# Side-chain edits in a nanobody designed against ATP phosphoribosyltransferase

The target was ATP phosphoribosyltransferase from Agaricomycetes.

Target sequence: MMQRFKLVFFAPVSATQPVLQHLFTTFPQHVGRIGAYGGCAFVSRGTGQFTPQAGAQPAIGTVGVPERVEEDRVEVLVRGEVRRVLEELKKIHPYEEVAYDVYRLEEL

Starting nanobody, numbered sequentially: EVQLVESGGGLVQAGESLRLSCAASGSISRLSYMGWYRQPPGKQREGVAAILLGDYPRYAESVKGRFAISKANAKNTVYLQMNSLRPEDTAVYYCKVKDLLSFYWGQGTQVTVSS

Predicted starting complex, target first:
Amino acid sequence: MMQRFKLVFFAPVSATQPVLQHLFTTFPQHVGRIGAYGGCAFVSRGTGQFTPQAGAQPAIGTVGVPERVEEDRVEVLVRGEVRRVLEELKKIHPYEEVAYDVYRLEEL
Amino acid sequence: EVQLVESGGGLVQAGESLRLSCAASGSISRLSYMGWYRQPPGKQREGVAAILLGDYPRYAESVKGRFAISKANAKNTVYLQMNSLRPEDTAVYYCKVKDLLSFYWGQGTQVTVSS
């Protein structure tokens, strides 16, 4: 039985669907598959916040100035292959540093 | 490898306009980010405008309403239209792109806005 993970990542609103589509197409049996349903994800719109630090190359904003931006929090089930999924996420994602978390799920 | 060439900088009077261009060439796979940064005299480089994956422009607050970013996909070129220029817009302007995991920078083009 492949290990199940919840992948949570944050993306600028414009990138959400292109990123998801890339992951679903590249990993059709591992990402977003729930029974006979493919392409499964949950997307929450919210406000991300951060303060760029020295050495950062933020796409917008200024080092030392707090920023608040509209973005999506994306949740998607991943069955095995999570390291490969993360590699592809980083390749397609527009940001220098991609915010994500991976949660290992119980087998029930 | 990706190479970037900026053009369009120069000396202008306050209130005038300039249009910067950045042409990307070389081995390009998939650009997920194209944007412009500037480094004012004696200051750190700062982000000005970007087109993120999904073709949405984003702007620094200081340039909203005055600057417009656009791109020509067939030419792998990004543009920055800079209107209503002010002396504080004086800086070296750099383009930056992301191709897969790698970021690439242009050499920079000087924009000087006099009173």

All structures and binding effects described here came from computation rather than measurement.

Trial 1. Y33L+Y56F, compared with the starting design, was predicted to preserve affinity. In CDR1, Y33 had packed against target A59, whereas leucine only grazed target A59 and P94. In CDR2, phenylalanine lay against target S14 as tyrosine had, suggesting that the hydroxyl contributed little. Binder K96 gained a hydrogen bond to the backbone of target Q57. The starting design remained the reference.

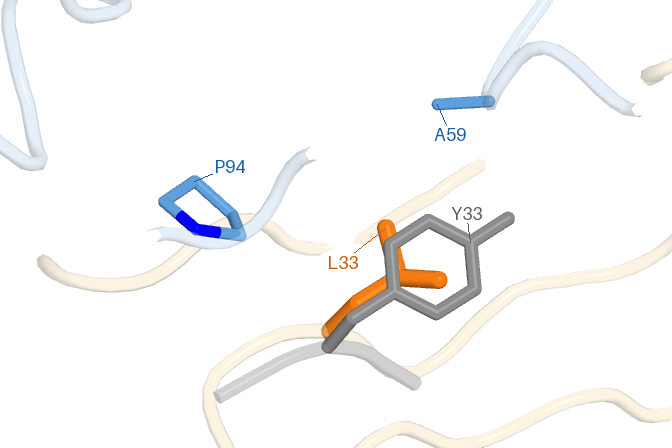
Y33L beside target A59 and P94, with the old side chain gray, the new one orange and target residues blue. Each close-up shows one of several predicted models, with close polar atoms joined by dashes; the text goes by what most predictions agree on, which may be fewer bonds.

Trial 2. Where S32G+R58V was made, predicted affinity fell sharply, and the binder could not be placed reliably. S32 in CDR1 had rested on target P94, and R58 in CDR2 on target I60. Shortening either side chain could have removed support, so the loss could not be assigned to one. Both edits were discarded.

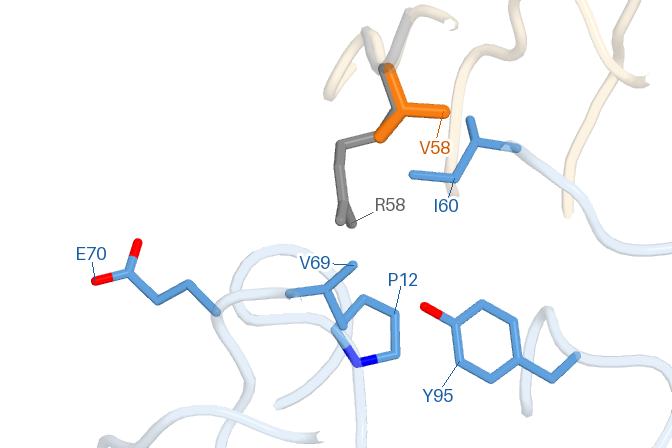
R58V, overlaid on the reference pose, near target I60, V69 and E70.

Trial 3. Once R30I was made, the modelled binder gripped the target more tightly. Both residues packed against target I92, but the nonpolar isoleucine probably suited that neighbour better than a flexible, charged arginine. Binder G47 gained a backbone hydrogen bond with target G61, and binder K96 a salt bridge with target E96. Binder L100 reached target I92, while binder L101 left target K90 and K91. This variant became the reference.

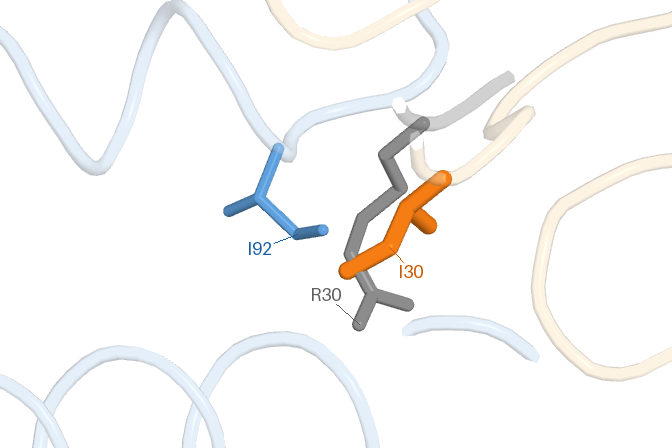
R30I beside target I92.

Trial 4. Relative to the reference, L53Y greatly weakened the predicted association and left no dependable pose. In CDR2, L53 had packed against target A15, P18 and I92, while its backbone hydrogen-bonded to target S14 and A15. A bulky ring with a polar tip probably fitted this nonpolar recess poorly. Leucine was retained.

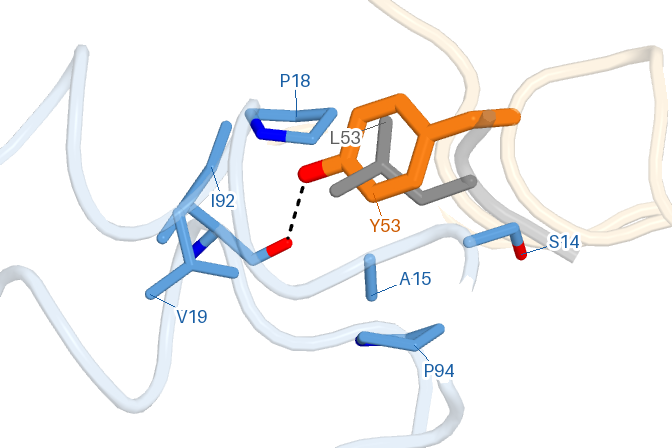
L53Y among target S14, A15, P18 and I92.

Trial 5. Y33M+L100G was predicted to enhance affinity, although both positions lost contacts. Y33 had packed on target A59 and bonded to its backbone, whereas methionine merely brushed target P94. In CDR3, glycine gave up leucine's packing on target K91 and I92. The G47 bond and K96 salt bridge also disappeared. However, binder S32 bonded to the backbone of target H93, and binder L52 and L101 reached target P94 and K90, respectively. Removing bulk may have let these neighbours settle closer. Both edits entered the reference.

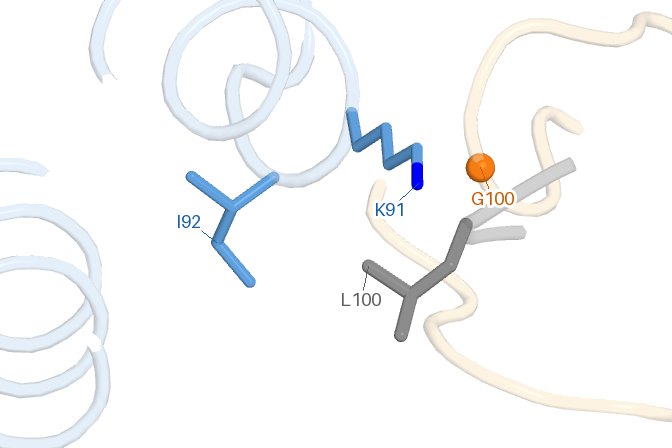
L100G beside target K91 and I92.

Trial 6. With L53F+G100R, computed affinity dropped steeply. Phenylalanine still packed against target A15, P18 and I92, but the backbone bond to target S14 was lost. Arginine, where glycine had made only glancing contact, placed a positive charge against target K91. Repulsion, a poorly seated ring or both could account for the decline, and neither edit was kept.

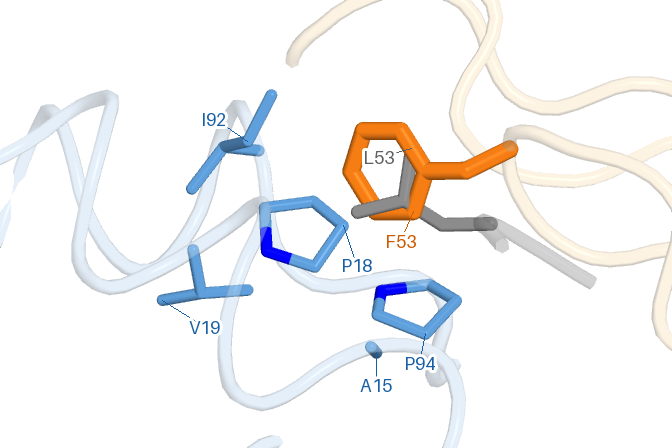
L53F among target A15, P18 and I92.

Trial 7. After S32K+A50V+L53I, the binder was expected to hold the target far more loosely, and no credible pose emerged. Lysine replaced the small serine bonded to target H93, valine added bulk in CDR2 near target A59, and isoleucine moved the branch point of the side chain facing target P18 and I92. Any of these might have disturbed the fit, and the reference stood.

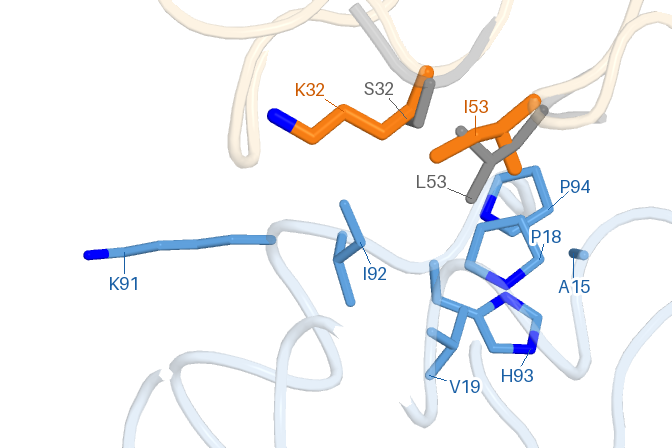
L53I and S32K near target P18, I92, H93 and P94.

Trial 8. A50L+R58Y+K98Y markedly weakened the modelled association, leaving the binder's placement uncertain. In CDR3, K98 had hydrogen-bonded to the backbone of target K90, K91 and H93, at the end of a helix. Exposed carbonyls in such places suit an ammonium group, which tyrosine lacks. The enlarged residue near target A59 and the loss of arginine against target I60 may also have mattered. The variant was set aside.

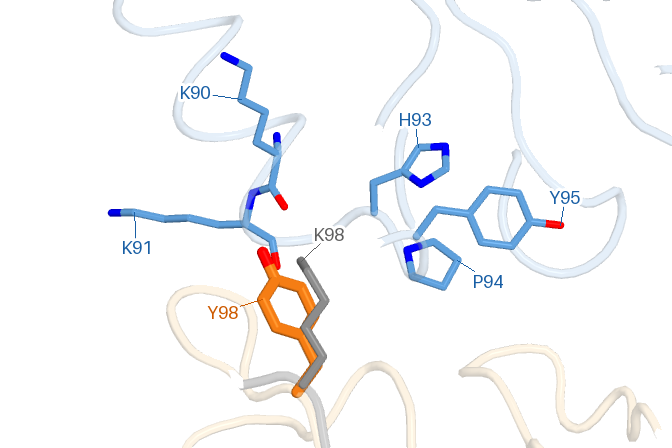
K98Y, overlaid on the reference pose, near target K90, K91 and H93.

Trial 9. G54W+K98Y+L101D was predicted to reduce affinity severely, and gave no trustworthy pose. Besides removing the same lysine, it put tryptophan where a CDR2 glycine had skimmed target S14, and aspartate where leucine had packed along target K90 and K91. Any attraction between aspartate and those lysines was apparently insufficient to offset the other changes. None was adopted.

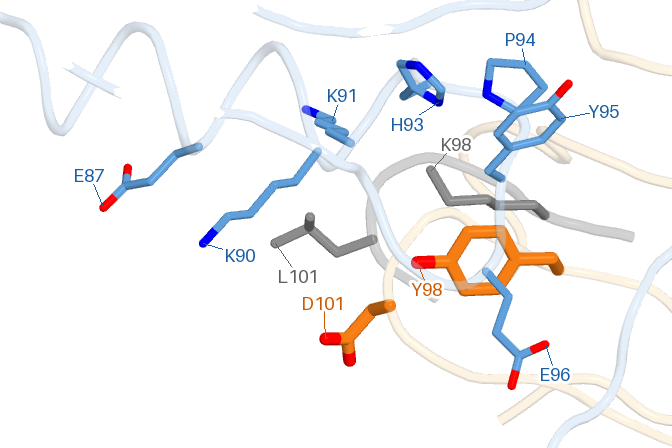
K98Y and L101D near target K90, K91 and H93.

Trial 10. Where L52G+K98L+F103R was introduced, predicted affinity plunged and the pose was unresolved. Glycine removed the side chain that had covered target P12 and P94, and leucine could not supply K98's hydrogen bonds. In CDR3, F103 had packed on target E96, and offering that glutamate an opposite charge did not rescue the combination. The reference was unchanged.

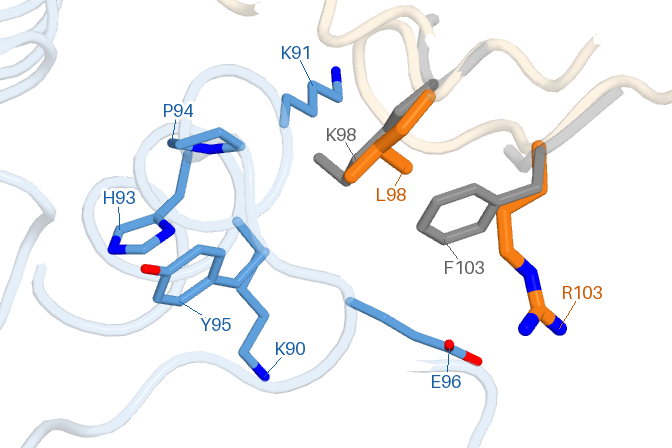
K98L and F103R, overlaid on the reference pose, near target K90, H93 and E96.

Trial 11. Once A50Y+L53Y+K98Y was made, the computed grip was much looser, with no reliable arrangement of the complex. L53Y had already been damaging alone, so this trial revealed little about placing tyrosine near target A59 or substituting it for the backbone-bonding K98. All three edits were dropped.

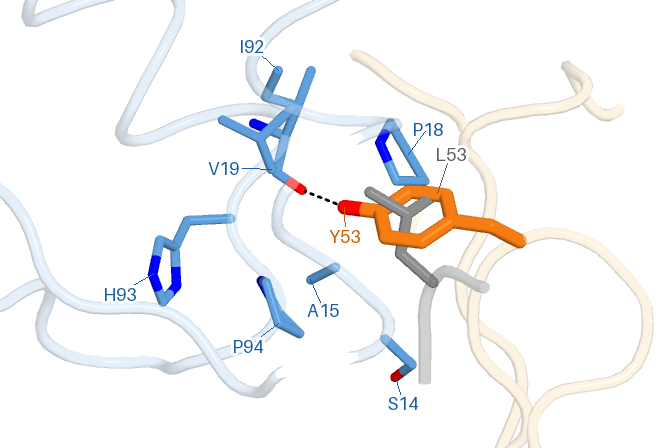
L53Y near target A15, P18, I92 and P94.

Trial 12. Relative to the reference, L31I did not appreciably alter the predicted association. Neither residue at this CDR1 position touched the target consistently, which probably explained the tolerance. Neighbouring binder S32 gained packing on target I92 without evident benefit, and leucine stayed.

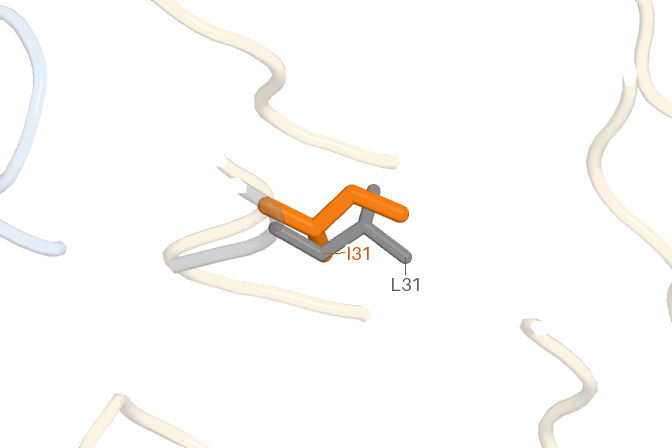
L31I, with no target residue close enough to be drawn.

Trial 13. L52F+D55G+Y56E, all in CDR2, was predicted to enhance affinity. Phenylalanine kept leucine's contacts with target P12 and P94 and extended to target A59 and Y95. G55 lightly touched target S14, where aspartate had made no lasting contact. Y56 had only packed on target S14, whereas E56 also hydrogen-bonded to the backbone of target V13 and S14, and to S14 through its own backbone. Binder R58 additionally reached target V69 and bonded to the backbone of target E70. Broader packing and new polar contacts plausibly both helped, and the three edits passed together into the reference.

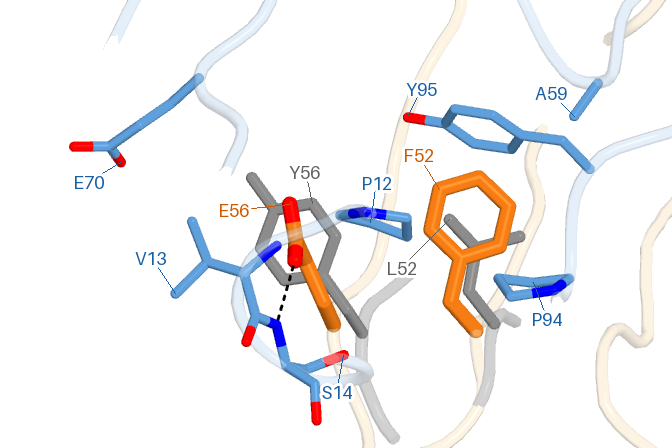
L52F and Y56E among target P12, V13, S14, P94 and Y95.

Trial 14. With I30S+E56I, modelled affinity declined sharply. Serine exchanged packing on target I92 for a hydrogen bond to the backbone of target K91. Isoleucine at 56 still touched target S14 but lost all of glutamate's hydrogen bonds. Each edit undid an interaction associated with an earlier gain, though their shares could not be separated. Neither was retained.

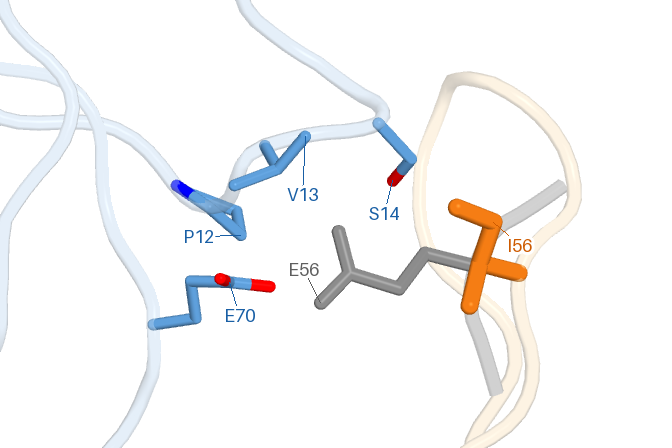
E56I beside target V13 and S14.

Trial 15. After G54R+G55A+F103P, the binder was expected to grip far less tightly. R54 lost glycine's slight contact with target S14, A55 packed against that serine, and proline still met target E96. Although binder K96 regained its salt bridge, binder L53 lost its backbone bonds to target S14 and A15, and binder S32 left target P94. Replacing the glycines may have distorted CDR2, though proline could also have contributed. The reference was kept.

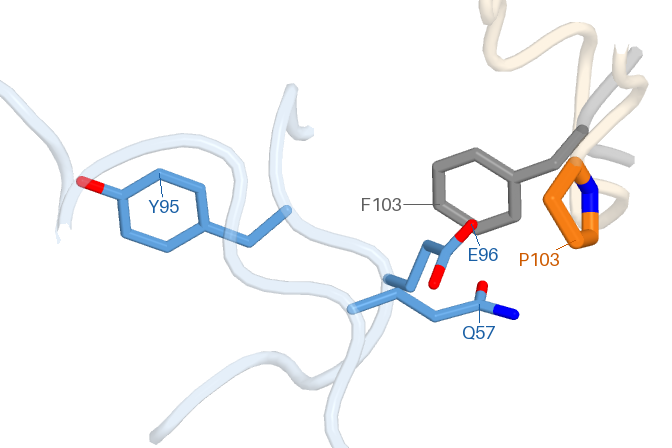
F103P near target Q57, Y95 and E96.

Trial 16. L53I+Y59W+K98Y greatly weakened the computed association, and no convincing pose remained. It altered the leucine against target P18 and I92, removed the lysine bonded to the target's helix end, and enlarged a CDR2 residue that had scarcely reached target I60. The first two edits had appeared in other unfavorable combinations, so tryptophan's effect remained unknown. The variant was not pursued.

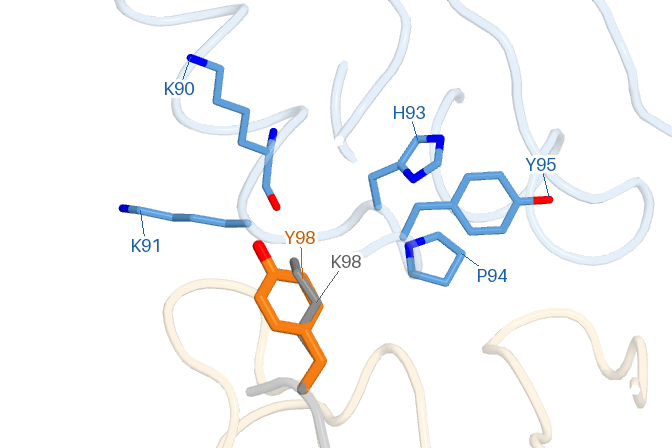
K98Y, overlaid on the reference pose, near target K90, K91, H93 and P94.

Trial 17. R58L was predicted to reduce affinity substantially. Leucine kept the packing on target I60 but lost target V69 and the bond to target E70. Binder L53 lost its bonds to target S14 and A15, and binder E56 its bond to target V13. New contacts from framework E46 and G47 to target T62 and G61 did not compensate. Arginine's length and polar tip therefore appeared to help seat CDR2, and it was retained.

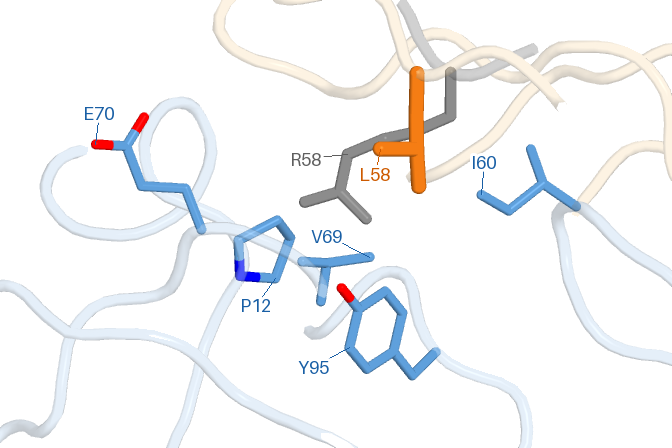
R58L near target I60, V69 and E70.

Trial 18. Where S32W was made, predicted affinity fell heavily. Tryptophan reached target P18, V19 and I92 but gave up serine's bond to target H93 and its packing on target P94. Binder E56 gained a bond to target S14, yet binder I30 left target I92 and binder L53 lost its backbone bonds. The large ring probably displaced its neighbours, and the edit was rejected.

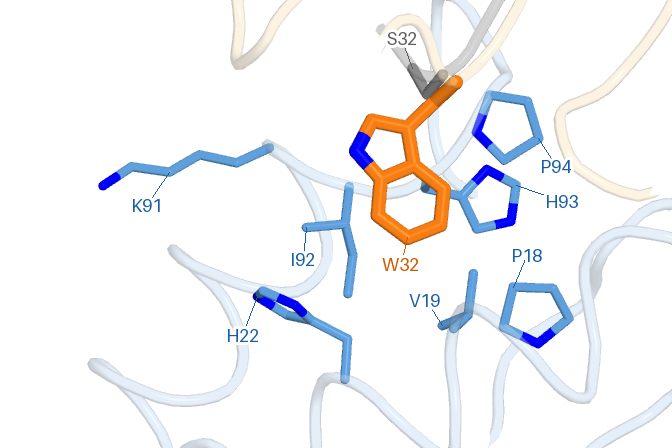
S32W among target P18, V19, I92, H93 and P94.

The best design was that of trial 13, carrying R30I+Y33M+L52F+D55G+Y56E+L100G. It was predicted to bind far better than the starting nanobody, with a confidently modelled interface.

Final sequence: EVQLVESGGGLVQAGESLRLSCAASGSISILSMMGWYRQPPGKQREGVAAIFLGGEPRYAESVKGRFAISKANAKNTVYLQMNSLRPEDTAVYYCKVKDGLSFYWGQGTQVTVSS

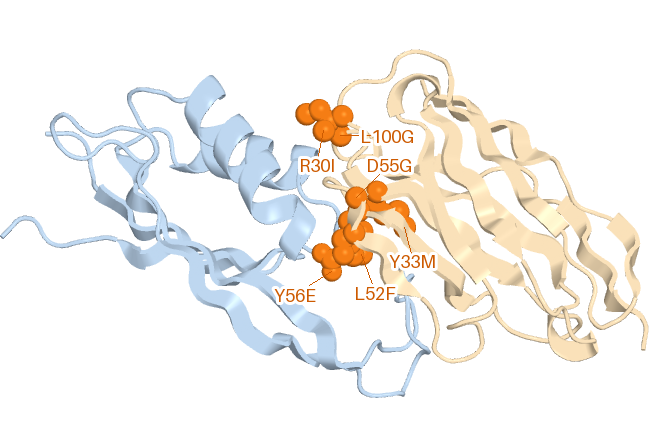
The final complex, with the target pale blue, the binder pale orange and the changed side chains as orange spheres.

The predictions favored a binder that combined fitted nonpolar packing with hydrogen bonds to the target's backbone. Packing came from binder I30 against target I92, L53 against target P18 and I92, and F52 across target P12, A59, P94 and Y95. Binder M33, L101 and F103 added contacts with target P94, K90 and K91, and E96, respectively. The polar anchors were a small serine at 32 for target H93, glutamate at 56 for target V13 and S14, arginine at 58 for target E70, and lysine at 98 for target K90, K91 and H93. Binder Y37 and K96, never varied, bonded to the backbone of target Q57.

The clearest changes to avoid, each unfavorable alone, were tryptophan at binder position 32, tyrosine at 53 and leucine at 58. Evidence from combined edits also argued, less firmly, against replacing K98, enlarging A50 or the glycines at 54 and 55, and placing a positive charge at 100 beside target K91.